User: The target is a bacterial DUF2283 domain-containing protein: MQITYDREVDALYIRFLKATVTTREVAEGIAVDYAADGRVAGIEILDANKRLKDLEVLRHVVFEETGPDTSTPT

The starting nanobody is: QVQLVESGGGLVQPGGSLRLSCAASGFPFSRFNMGWFRQDPGKEREFVAALSASGSKTAYADSVKGRFTISRDNAKNTLYLQMNNPKPEDTAVYYCARYLPGLLDDDTDSVLYWGQGTQVTVSS

In silico complex, binder last:
């Protein structure tokens, strides 16, 4: 996963895979890029500071993997 | 739908000039870094020039420095390549490129969208 940010124009991109894409705007300033097989290849966010209250969250990514029984520890 | 449409190609004599245009639509053109690449048949695409969204940063391949100028008109959603003093080795298909946000380099993997290309032929 590659995250790129352009400070000059306040544009954010999240890339999940390298593919030829078709872009679909899903909301103002937010678009999803699809690969030919329908997989999500990336997400474009324009005016990222406006749409995300604090871009600092991108520096503190937590990936929590969930399983069938996340309550196992009693 | 994102579209990049190149035009302005054709036959040019050495020492002449030619200006390529890339008309962009379907995205906020002024928010994206853009570039020009070129390709001979059977070879990989070669970097020519890149220009930042605001136009404040440029990069050129060494082979074209001082001869080619990249520019943009954000009001017209158009990217340009002014080709002065073209040489026979500049003969290629020229492609307009839209970079991933924040990337501006000679790597084809940094490009998200390509145009269909326009042929430039420099007579010898």
């Amino acid at each position: 996963m590659q995250i790129t940010y352009d400070r000059e124009v306040d544009a954010l991109y999240i890339r999940f895979l390298k593919a030829t894409v078709t872009t679909r705007e899903v909301a103002e300033g937010i678009a999803v890029d699809y690969a030919a097989d329908g997989r999500v290849a990336g997400i474009e966010i324009l005016d990222a500071n406006k749409r995300l209250k604090d871009l600092e969250v991108l520096r503190h990514v937590v990936f929590e993997e969930t399983g069938p029984d996340t309550s196992t520890p009693t | 739908q994102v579209q990049l449409v190149e035009s302005g190609g054709g036959l040019v004599q050495p020492g002449g000039s030619l200006r390529l245009s890339c008309a962009a639509s379907g995205f906020p053109f002024s928010r994206f870094n853009m570039g020009w690449f070129r390709q001979d048949p059977g070879k990989e695409r070669e970097f020519v020039a890149a220009l930042s969204a605001s136009g404040s940063k440029t990069a050129y391949a060494d082979s074209v420095k001082g001869r080619f100028t990249i520019s943009r008109d954000n009001a017209k959603n158009t990217l340009y390549l002014q080709m002065n003093n073209p040489k026979p080795e500049d003969t290629a298909v020229y492609y307009c490129a839209r970079y991933l946000p924040g990337l501006l380099d000679d790597d084809t993997d940094s490009v998200l969208y390509w145009g269909q290309g326009t042929q430039v032929t420099v007579s010898s």

Where do they meet?

Model: On a patch of target strands and neighboring loops. The binder's CDR3 lies over target T4, A11, Y13, R15 and V21 and forms salt bridges with K18 and E44. CDR1 meets target L46 and D47, while CDR2 hydrogen-bonds to target E8. Numbering is sequential along each chain, with no antibody scheme. Every structure and binding effect here is a computer prediction, not a measurement.

User: What happens with F32H and P101Q in the binder?

Model: Predicted affinity decreases sharply, and the variant cannot be placed reliably. F32 in CDR1 only grazes target E44 and L46, but P101 in CDR3 rests on target A11 and Y13 and hydrogen-bonds through its backbone to T4. Flexible, polar glutamine may unsettle that anchor, though histidine could share the blame. The start remains the baseline.

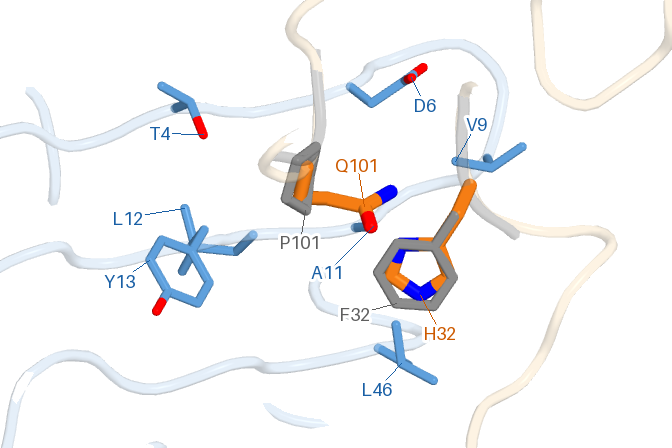
P101Q and F32H, overlaid on the earlier pose near target T4, Y13 and L46, with old side chains gray, new ones orange and target residues blue. Throughout, dashed lines are the polar contacts of just the one model drawn; some don't hold up in repeat predictions, and the text doesn't count them.

User: And P28T with R31K, both in CDR1?

Model: The modelled interface improves, making this the baseline. K31 keeps arginine's contacts with target D47 and L46, and adds packing and a hydrogen bond to the backbone of target V9. Binder A53 also reaches V9, while T28 loosens proline's contact with L46. The slimmer lysine may fit better, but neither change is tested alone.

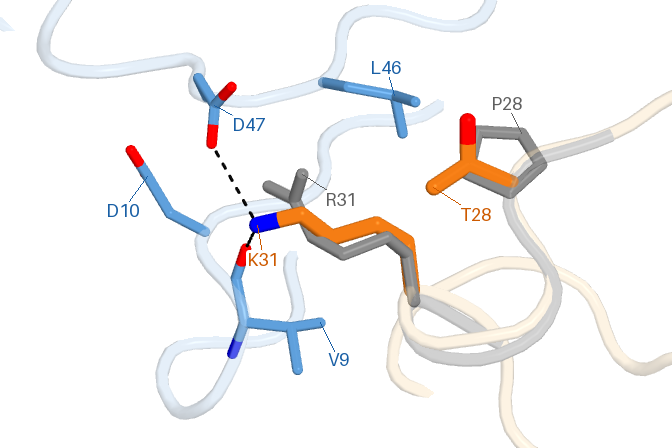
R31K and P28T beside target V9, L46 and D47.

User: How about R98K and L103G in CDR3?

Model: This pair is expected to help and is carried forward. K98 preserves the salt bridge to target E44. G103 gives up target T4, which binder L100 picks up. Binder P101 gains target L12, and L112 forms a backbone-to-backbone hydrogen bond with target V21, although Y113 loses its hold there and A53 leaves target V9. The loop seems to settle differently.

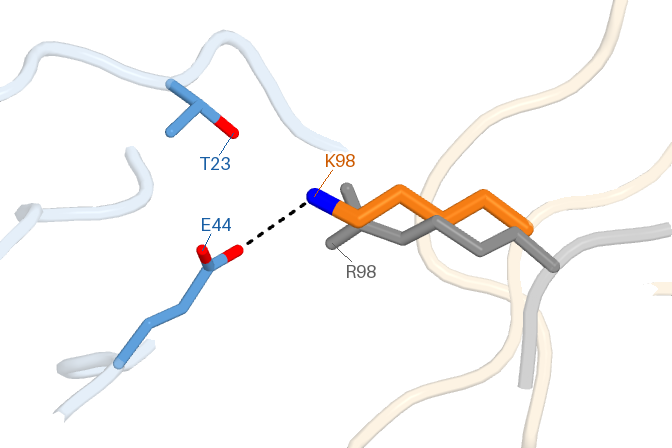
R98K with target T23 and E44.

User: What do L100W and L112A do?

Model: They are expected to hurt badly, so the baseline stays. Both CDR3 leucines touch target Y13, and neither replacement does. W100 shifts toward target V21, D33 and A41, while A112 keeps only its backbone bond. Binder P101 loses target T4, A11 and L12. Enlarging one side chain while shrinking the other apparently displaces the loop.

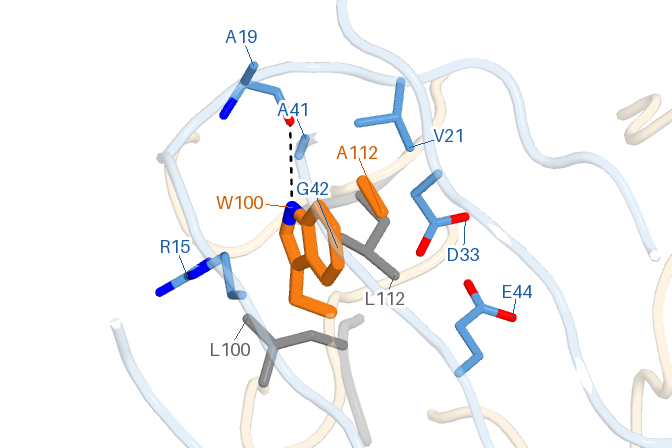
L100W and L112A among target R15, V21, D33 and A41.

User: What about S110N and Y113F?

Model: Predicted affinity increases, and both join the baseline. At these CDR3 positions, N110 brushes target R15 where serine has no steady partner, and F113 skims target V21 just as tyrosine does. Such faint contacts do not explain the gain.

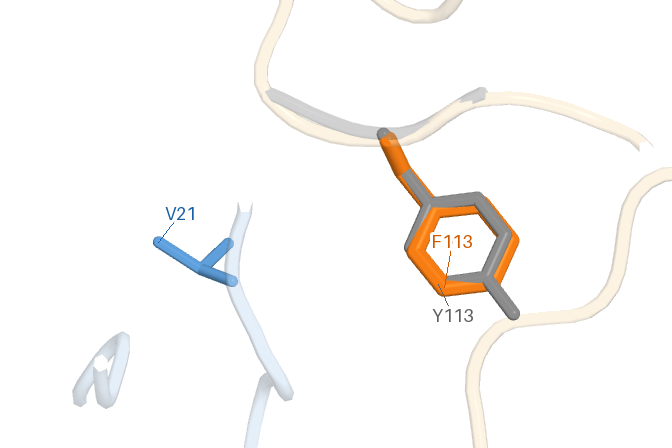
Y113F next to target V21.

User: Suppose the binder has F32I and L100F.

Model: The modelled interface deteriorates, and neither is kept. The baseline's F32 now lies against target E44 and L46, which the shorter isoleucine does not hold. F100 retains leucine's partners, yet neighboring P101 trades target T4 and A11 for E44, perhaps nudged by the ring. A new hydrogen bond from binder N110 to target R15 does not compensate.

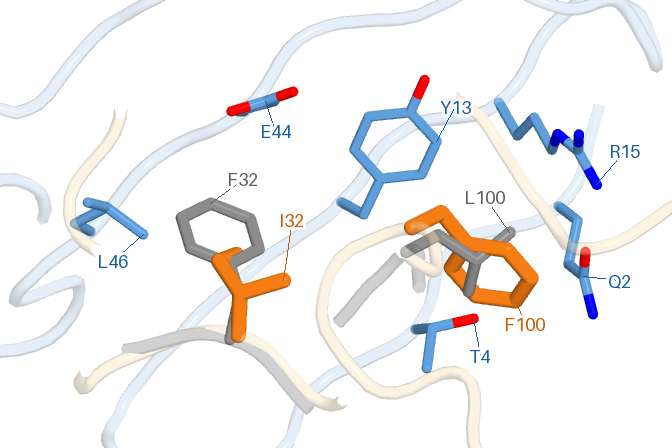
L100F and F32I with target T4, Y13, R15, E44 and L46.

User: And F32D with L112M?

Model: Predicted affinity falls steeply, with no dependable binding arrangement, so the baseline holds. Aspartate would put a negative charge where F32 meets acidic target E44 and nonpolar L46, a plausible mismatch. Methionine also replaces the branched leucine against target Y13 and V21, and the two effects cannot be separated.

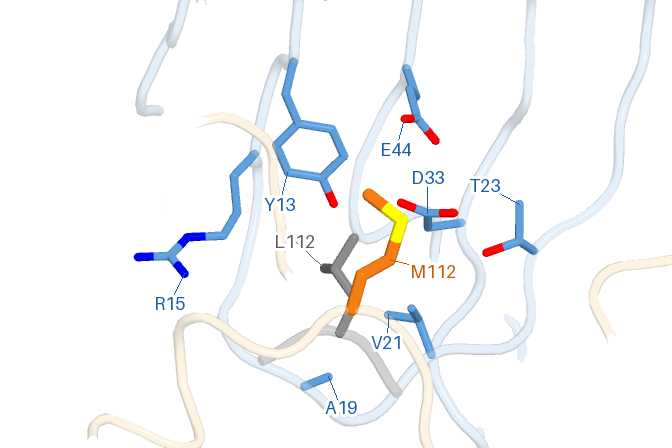
L112M near target Y13 and V21.

User: How do S54N and L100I fare?

Model: Predicted affinity is essentially unchanged, and the baseline stays. In CDR2, N54 contacts target E8 without serine's hydrogen bond, while binder K57 gains a salt bridge to E8. I100 keeps target Y13 and R15 but misses T4, and framework V2 leaves target T23, which it touches in the baseline. A similarly sized aliphatic residue seems acceptable at 100.

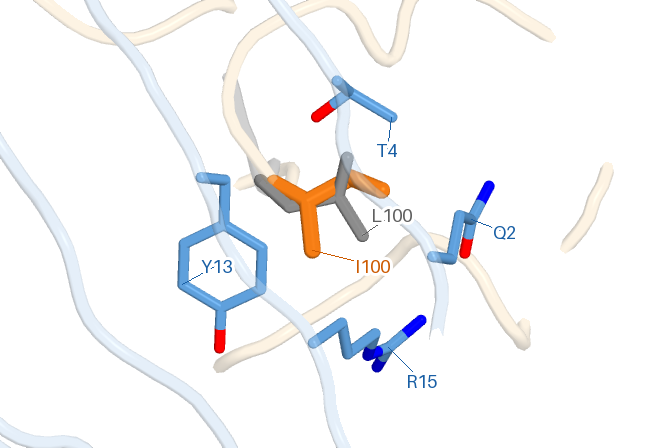
L100I with target T4, Y13 and R15.

User: What follows from S54T and K98R?

Model: The modelled interface deteriorates greatly, so both are dropped. T54 still hydrogen-bonds to target E8, and R98 still pairs with target E44. However, binder F32 loses E44, V2 loses target T23, and L112 loses its backbone bond to target V21, which F113 now contacts. Arginine's broader tip may crowd its neighbors.

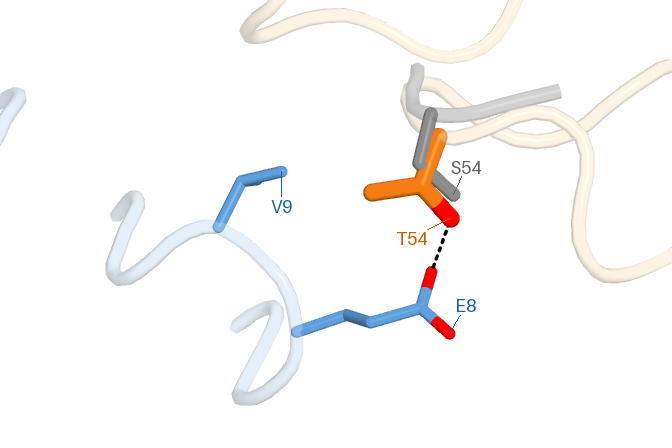
S54T beside target E8 and V9.

User: And T28F plus L112G?

Model: These are expected to hurt considerably and are not adopted. F28 sits more firmly on target L46 than threonine does, but G112 loses target Y13 and the backbone bond to V21, which it scarcely touches. Binder V2, F32 and L100 each shed a contact too. Removing leucine probably leaves a gap and a floppier loop.

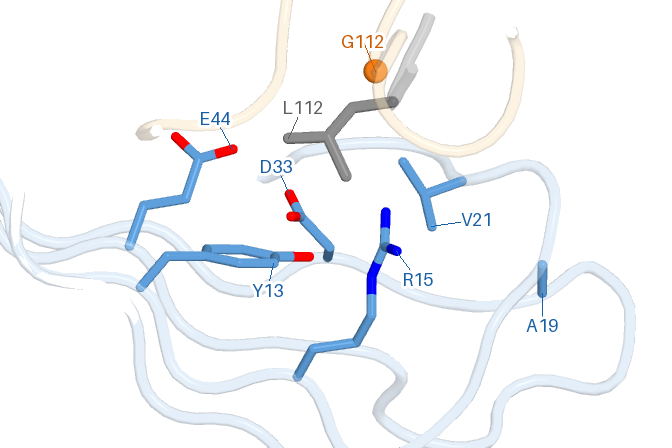
L112G near target Y13 and V21.

User: What about P101I and F113M?

Model: Predicted affinity decreases by a wide margin, leaving the baseline in place. I101 touches target D6, A11 and Y13 but loses L12 and the backbone bond to T4, a residue binder L100 also leaves. M113 lacks phenylalanine's light contact with target V21. Proline may supply a backbone shape that hydrophobicity cannot replace.

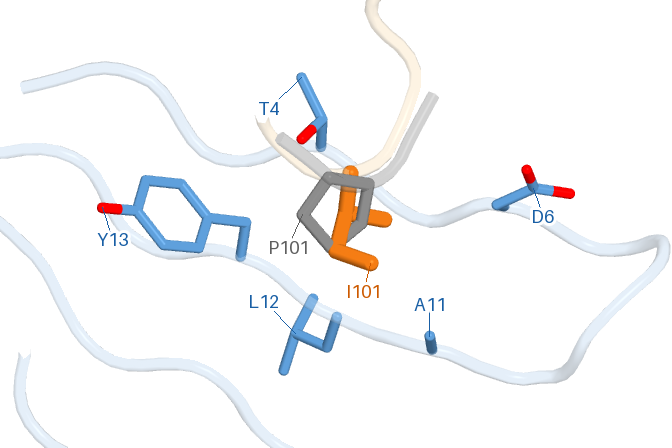
P101I among target T4, D6, A11, L12 and Y13.

User: How do S56R and L100E turn out?

Model: They are expected to hurt, so the baseline stands. R56 turns a hydrogen bond with target E8 into a salt bridge, and E100 forms another with target R15. Yet positions 100 and 101 both lose target T4. The charge pairs may not repay the cost of taking charged groups out of water.

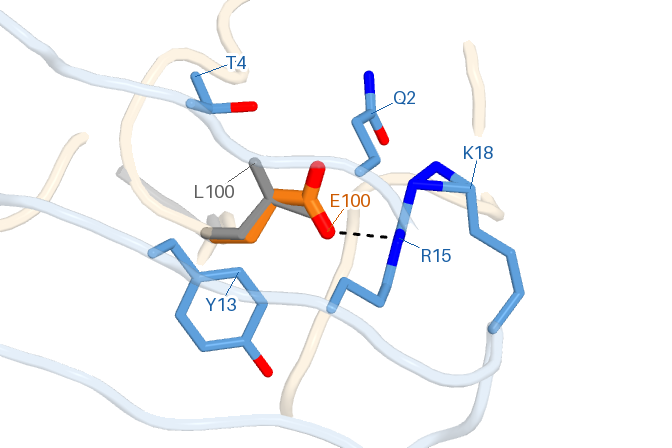
L100E with target T4, Y13 and R15.

User: And N33H with S54T?

Model: The modelled interface deteriorates, and both are set aside. H33 in CDR1 hydrogen-bonds to target D6, which asparagine only grazes, and T54 adds packing and a backbone bond to target E8. Binder S52 and G102 gain bonds nearby, but L100 and P101 lose target T4. Extra polar contacts may come at the expense of CDR3's fit.

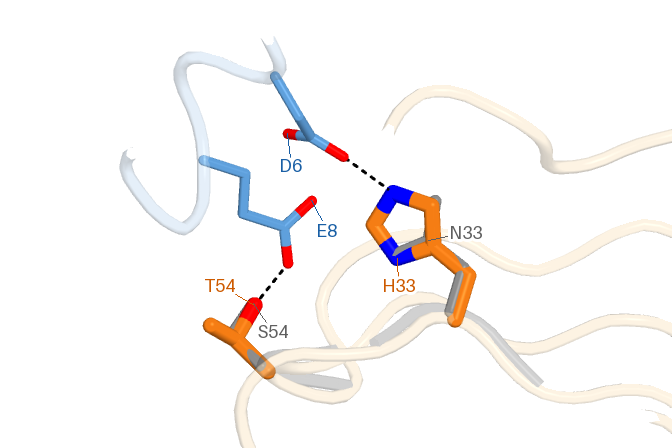
S54T and N33H facing target D6 and E8.

User: What happens with D109W and L112M?

Model: A large decrease in affinity is predicted, so neither is retained. W109 in CDR3 keeps the backbone bond to target R15 and contact with K18, but cannot form aspartate's salt bridge to K18. M112 keeps leucine's contacts and adds target E44, while binder L100 and P101 lose target T4. The missing charge is a likely contributor, though methionine may matter too.

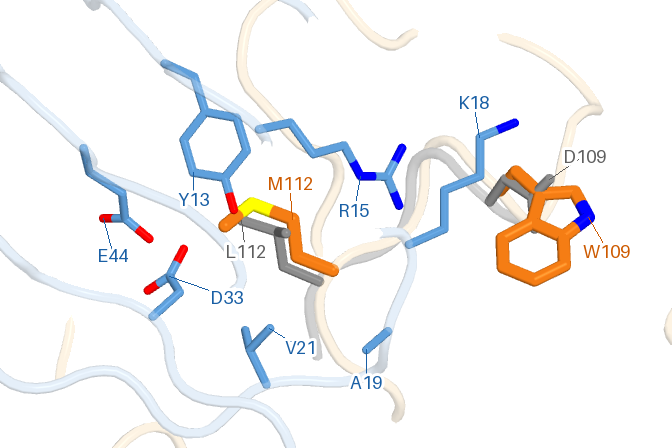
L112M and D109W with target Y13, R15, K18 and V21.

User: And K57R with K98R?

Model: The modelled interface deteriorates markedly, and the baseline is kept. R57 in CDR2 forms a salt bridge to target E8 where lysine has no steady partner, and R98 maintains the one to target E44. Again binder V2 leaves target T23 and F113 settles onto target V21. Both variants carrying K98R fare poorly, suggesting that lysine fits better, although the contacts explain little.

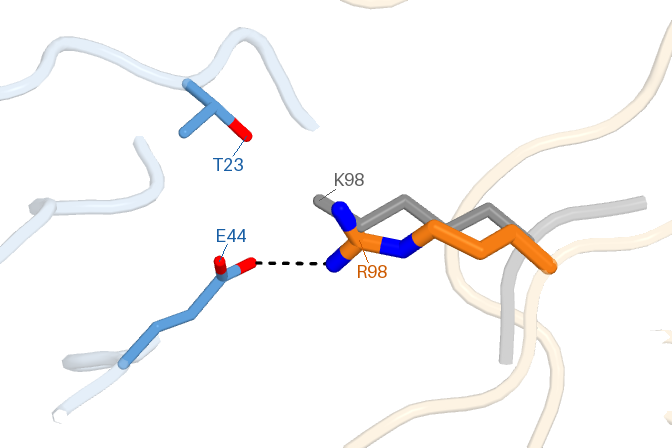
K98R between target T23 and E44.

User: What do F32G and S56G do?

Model: Predicted affinity decreases heavily, so these are discarded. G32 loses the ring's packing against target E44 and L46, and G56 loses the hydroxyl that bonds to target E8. New hydrogen bonds from binder N33 and G102 to target D6 apparently cannot cover those losses.

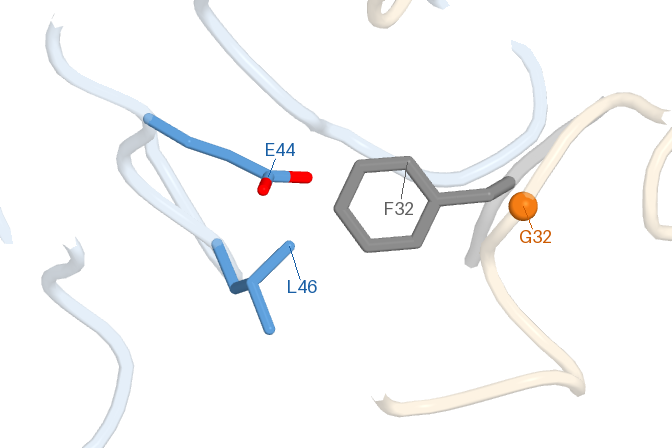
F32G beside target E44 and L46.

User: How about G102I and L112W?

Model: They are expected to hurt severely, and no credible placement emerges, so the baseline remains. In CDR3, G102 lightly touches target D6 and may need glycine's backbone freedom, while L112 fits against target Y13 and V21. Added bulk at either position could prevent the loop from seating.

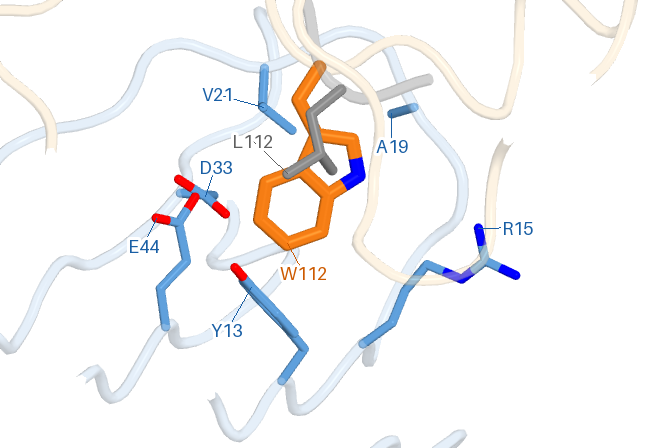
L112W near target Y13 and V21.

User: Which design comes out best?

Model: The baseline carrying P28T, R31K, R98K, L103G, S110N and Y113F. Its modelled interface is confident and greatly improved over the start, though real binding is unknown.

Its sequence is: QVQLVESGGGLVQPGGSLRLSCAASGFTFSKFNMGWFRQDPGKEREFVAALSASGSKTAYADSVKGRFTISRDNAKNTLYLQMNNPKPEDTAVYYCAKYLPGGLDDDTDNVLFWGQGTQVTVSS

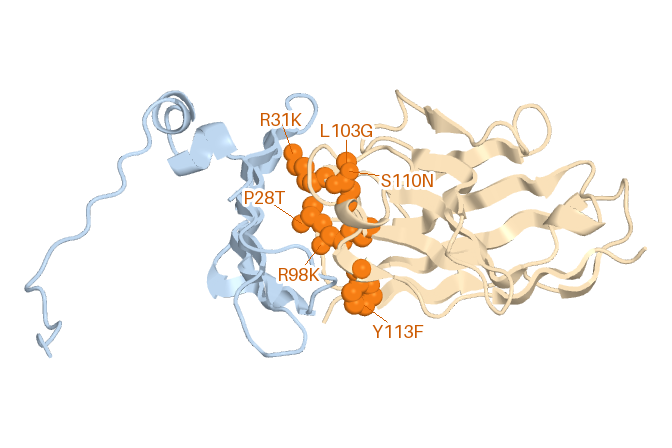
The final complex, with the target pale blue, the binder pale orange and side chains differing from the start as orange spheres.

User: So what does this target want from a binder?

Model: The predictions favor a CDR3 with medium-sized aliphatic side chains at 100 and 112, flanking target Y13, and proline at 101 over target A11, L12 and Y13. Backbone hydrogen bonds from P101, D109 and L112 to target T4, R15 and V21, respectively, hold that loop in place.

Around it, they favor binder F32 against target E44 and L46, K31 at target D47 and V9, K98 at target E44, and D109 at target K18. Small polar residues at 54 and 56 suit target E8, and 54 appears to allow some variation.

They disfavor large rings or a negative charge at 100, shrinking or enlarging 112, replacing F32 or P101, and restoring arginine at 98. Since all changes come in pairs, each preference is an inference. Extra salt bridges and hydrogen bonds are not expected to help when they cost CDR3 its fit.